# Side-chain requirements of a minibinder against a TfoX C-terminal domain protein

A tryptophan, flanked in sequence by an arginine and a histidine, was the most distinctive residue of the site examined on the TfoX C-terminal domain-containing protein from Methanimicrococcus. Binding was never measured; all structures and outcomes described here were computed predictions.

Target sequence: MGCCKKKIQNQNAERKQNTESKQNALSAEIEKLEDMPNIGKVVAEKLREVGIETPDQLRAAGSREALLRLRERDSGACLSMLCGLEGAICGVRWHDLPEETKAELKFFHKNLE

Starting sequence of the 92-residue minibinder: QSLAEEIFEEAEEEGEEVLKDYEDDPFYREFLENLDDEEKLERVLKRYGSYQDDLLEEFLEDLEELFEESGLFRRQARIVKRILERVRRRRQ

In the starting model, binder helix 2 lay against target Trp94 and His95, while helix 5 and the preceding loop reached the target segments Gly40 to Lys46 and Leu70 to Met81. Each trial mutated the best binder so far, termed the parent sequence, and was judged against it.

## 1. L55E

Once L55E was introduced, the minibinder became a weaker binder in the prediction. Leu55, in helix 5, had rested against target Ser80 and Met81, whereas the variant could not be placed reliably. The cost of partly burying a carboxylate was a plausible cause, and leucine was retained.

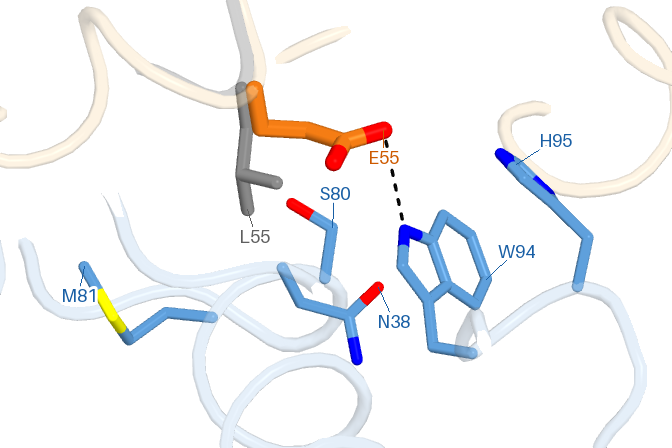
L55E near target Ser80, Met81 and Trp94, with the old side chain gray, the new one orange and target residues blue. Throughout, dashed lines are the polar contacts of just the one model drawn; the text follows the consensus of the predictions, so the two can differ.

## 2. Y48F

For Y48F, the computed binding verdict was neutral. Either ring in helix 4 met target Gly76, suggesting that the hydroxyl contributed little. Binder Leu55 lost contact with target Met81 at no evident cost, and the parent sequence stood.

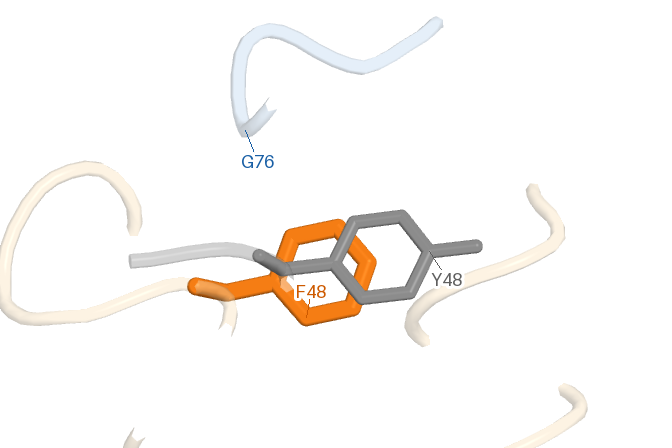
Y48F beside target Gly76.

## 3. E58H

The predicted outcome of E58H for engagement of the target was a loss. Glu58, in helix 5, had formed a salt bridge with target Arg93 and a hydrogen bond to target His95. Histidine, lacking the complementary charge, only grazed Arg93 and was not adopted.

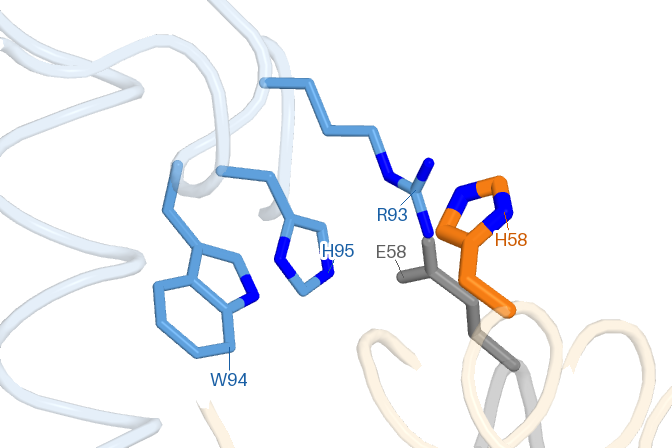
E58H with target Arg93, Trp94 and His95.

## 4. Y28F and S50D

Against the parent sequence, Y28F with S50D was predicted to give a far better binder. Phe28, in helix 3, preserved the tyrosine's contact with target Ser80. Loop residue Ser50 had merely brushed target Val42 and Lys46, but Asp50 formed a salt bridge with that lysine, and binder Leu55 also reached target Trp94. The new charge pair offered a likely explanation, although neither mutation was tested alone. Both were carried forward.

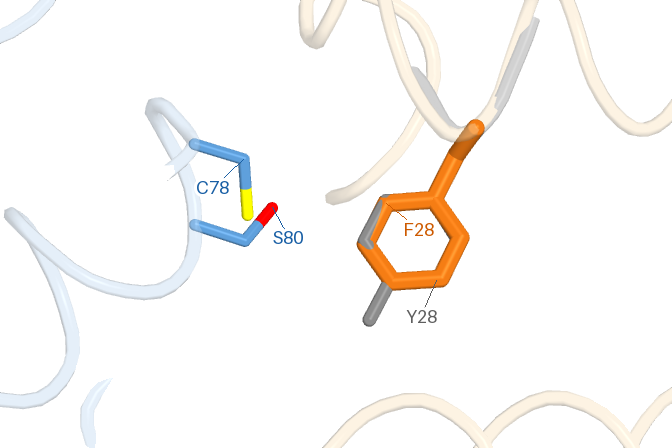
Y28F near target Cys78 and Ser80.

## 5. Y22T

The Y22T variant was expected to lose much of its affinity. Tyr22, in helix 2, had lain against target Trp94 and His95, which threonine was apparently too short to reach consistently. Losses spread to the distant loop, including the bridge from binder Asp50 to target Lys46, suggesting that the ring helped orient the whole binder. Tyrosine was retained.

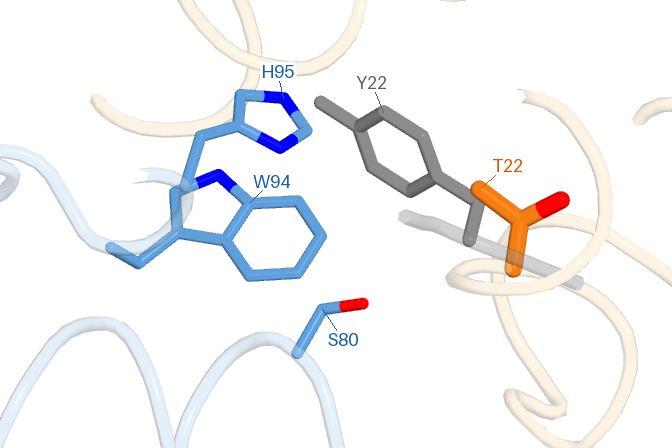
Y22T with target Ser80, Trp94 and His95.

## 6. F27R and Y48S

Together, F27R and Y48S seemed to hurt predicted binding severely. Binder Phe27 had lightly touched target Cys78, and Tyr48 had covered target Gly76; without these rings, no dependable binding arrangement emerged. Either loss of aromatic surface could have been responsible, and both mutations were discarded.

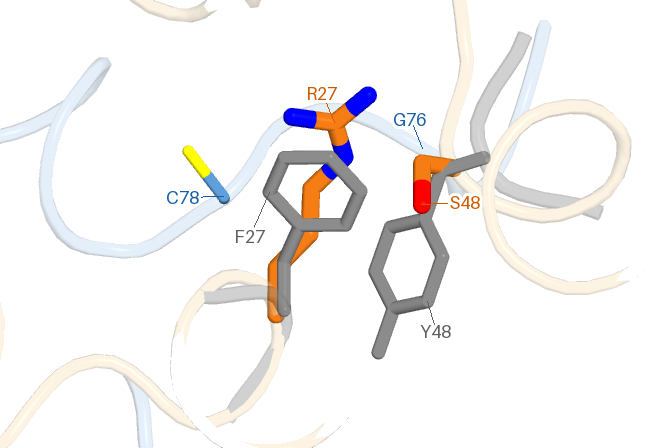
F27R and Y48S laid onto the earlier design's pose, near target Gly76 and Cys78.

## 7. P26K

Once P26K was introduced, the design became a tighter binder in the model. Neither residue at this helix 3 position made lasting contact with the target. Binder Tyr22 gained a hydrogen bond to target His95, while binder Asp25 and Leu55 lost some packing, so the contacts did not clearly explain the gain. Lys26 entered the parent sequence.

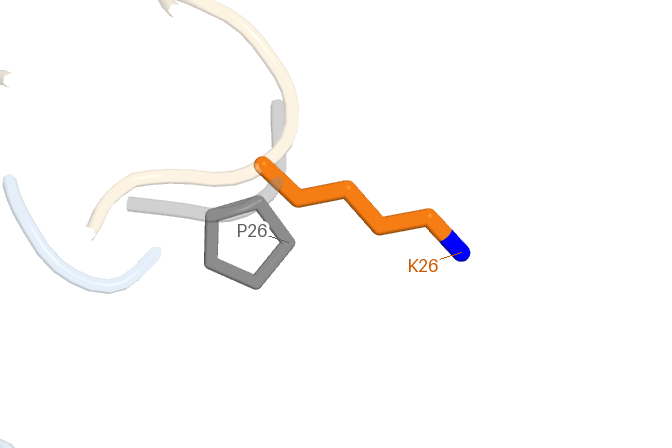
P26K, with no target residue close enough to be drawn.

## 8. E58D

For E58D, the predicted binding verdict was neutral. The shorter aspartate gave up the salt bridge to target Arg93 and found no stable partner. Set beside E58H, this suggested that negative charge near the arginine mattered more than direct pairing. The parent sequence kept Glu58.

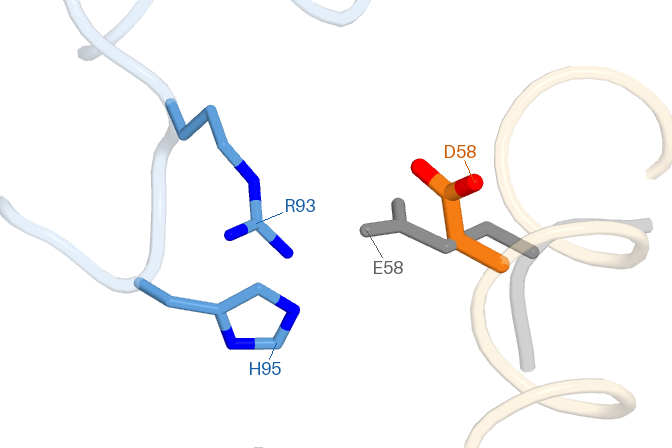
E58D near target Arg93 and His95.

## 9. L55I and E58Q

The computed outcome of L55I with E58Q was a large loss of engagement. Ile55 kept the leucine's contact with target Ser80 and added target Asn38 and Trp94, while Gln58 exchanged the Arg93 salt bridge for a hydrogen bond to Asn38. Binder Asp53 took over from Asp54 in bonding to the backbone of target Gly40, hinting that helix 5 had shifted. Lost charge, β-branching or both may have been responsible, and neither mutation was kept.

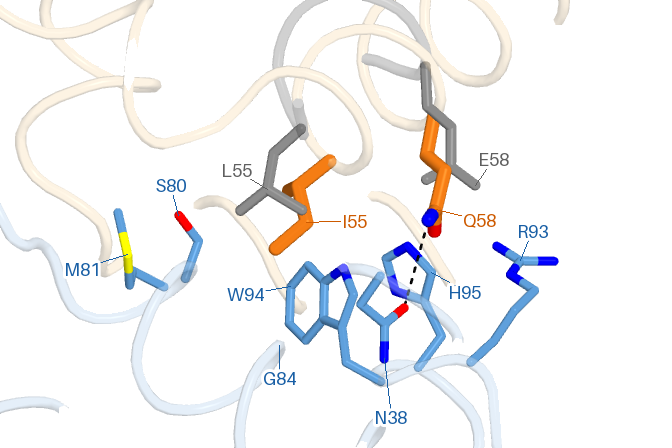
L55I and E58Q among target residues including Asn38, Ser80, Arg93 and Trp94.

## 10. E58I

Against the parent sequence, E58I was predicted to leave a far poorer binder. Isoleucine forfeited the bridge to target Arg93 and only skimmed target Asn38, Trp94 and His95. Contacts gained elsewhere did not compensate, again pointing to a preference for an acid here, and the mutation was dropped.

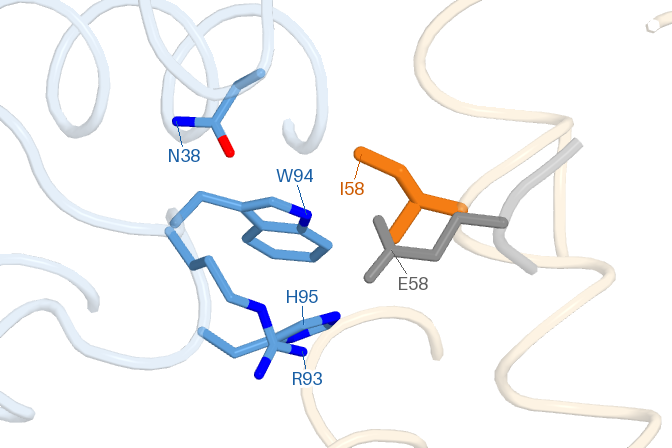
E58I with target Asn38, Arg93, Trp94 and His95.

## 11. D21A

The D21A variant was expected to lose affinity sharply. Asp21, in helix 2, had nestled against target Trp94 and His95, hydrogen-bonded to the histidine and paired with target Lys102. Alanine can supply neither polar interaction, and its complex could not be modelled with confidence. Those interactions apparently outweighed any repulsion from nearby target Glu99, and Asp21 stayed.

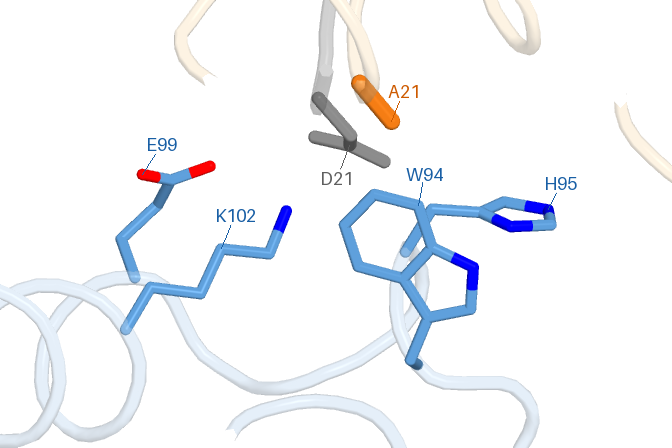
D21A with target Trp94, His95, Glu99 and Lys102.

## 12. Y51I

Y51I seemed to help predicted binding greatly. Like the tyrosine, Ile51 touched target Lys46, Leu70, Asp74 and Ala77, though it no longer reached Met81. Neighbouring binder Gln52 gained a hydrogen bond to the backbone of target Cys78, while binder Tyr22 lost its bond to target His95. A compact aliphatic side chain may have seated the loop better on this partly nonpolar patch. Ile51 was carried forward.

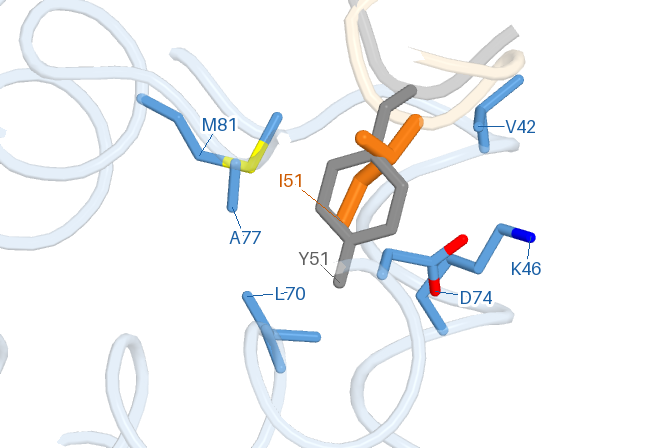
Y51I among target Val42, Lys46, Leu70, Asp74, Ala77 and Met81.

## 13. V18S and D21F

Once V18S and D21F were introduced, the design became a much weaker binder in the prediction. Binder Val18 had leaned on target His95, and Asp21 had engaged target Trp94, His95 and Lys102, but the variant's placement was uncertain. Given D21A, removing the carboxylate could have sufficed, although the serine's share was unknown. The parent sequence stood.

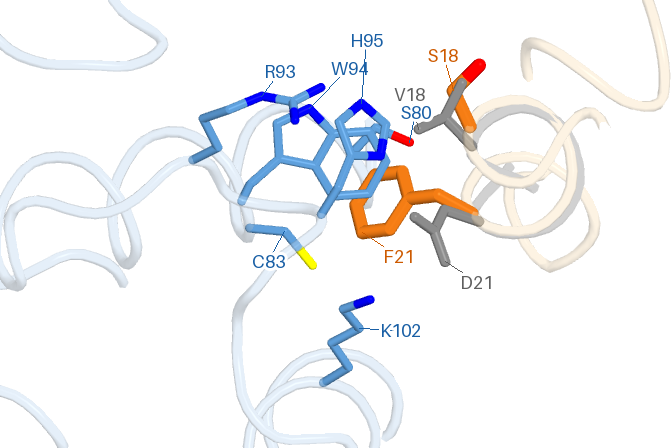
D21F and V18S laid onto the earlier design's pose, near target Trp94, His95 and Lys102.

## 14. V18W and D24V

For V18W with D24V, the computed binding verdict was strongly unfavorable. Val18 had adjoined target His95 and loop residue Asp24 had paired with target Lys106, whereas the variant yielded no trustworthy complex. Crowding by tryptophan and loss of the salt bridge were both plausible causes, and neither mutation was retained.

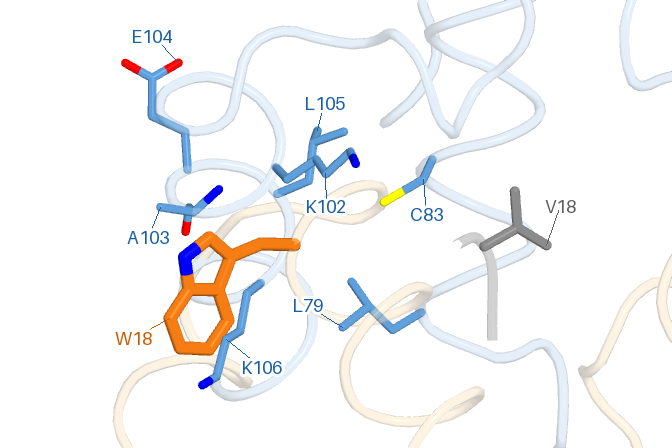
V18W laid onto the earlier design's pose, with target residues including Leu79, Lys102 and Lys106.

## 15. V18T and Q52I

The predicted outcome of V18T with Q52I was essentially no change in engagement. Threonine, similar in shape to valine, maintained contact with target His95. Ile52 stayed against target Cys78 but lacked the glutamine's backbone hydrogen bond and its contact with target Met81. These appeared dispensable, unless the mutations offset each other. The parent sequence was unchanged.

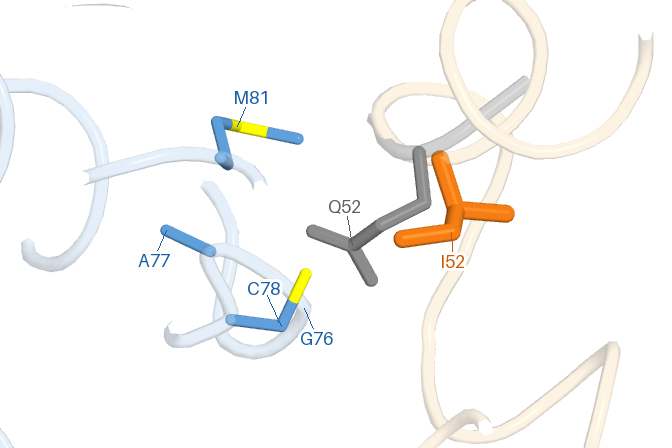
Q52I with target Gly76, Ala77, Cys78 and Met81.

## 16. Q52P

Against the parent sequence, Q52P was predicted to give a far poorer binder. Pro52 left target Cys78 for Val42, Val43 and Lys46, and binder Asp50 and Ile51 both lost their hold on that lysine. Since isoleucine had been tolerated, proline's constrained backbone probably reshaped the loop. Gln52 was retained.

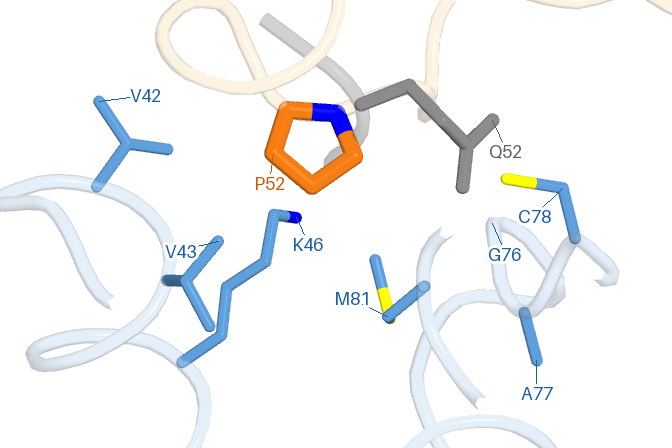
Q52P among target residues including Val42, Val43, Lys46 and Cys78.

## The resulting design and the preferences of the site

The best design combined P26K, Y28F, S50D and Y51I. It had a confidently modelled interface and was predicted to bind far better than the starting sequence.

Final sequence: QSLAEEIFEEAEEEGEEVLKDYEDDKFFREFLENLDDEEKLERVLKRYGDIQDDLLEEFLEDLEELFEESGLFRRQARIVKRILERVRRRRQ

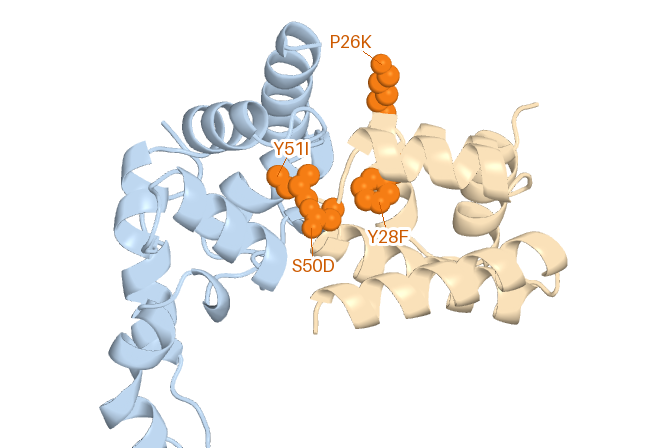
The whole final complex, with the target pale blue, the binder pale orange and side chains that differ from the start as orange spheres.

The predictions favored acidic binder residues opposite the target's basic ones, most clearly Asp21 by Lys102 and either glutamate or aspartate at position 58 by Arg93. Binder Asp24 and Asp50, facing target Lys106 and Lys46, fitted this pattern but were tested only in paired mutations. Binder Asp25 and Asp54 bonded to the target backbone and were never varied.

For packing, the models favored an aromatic ring at binder position 22 against target Trp94 and His95, a compact isoleucine at 51 against target Leu70 and Ala77, and leucine at 55 beside target Ser80 and Met81. Lysine was preferred to proline at 26, outside the contact surface. Weaker evidence supported a small β-branched residue at 18 and rings at 27, 28 and 48. The predictions argued against removing the negative charge at 21 or 58, replacing the ring at 22 with a small side chain, placing an acid at 55, or putting proline into the loop at 52.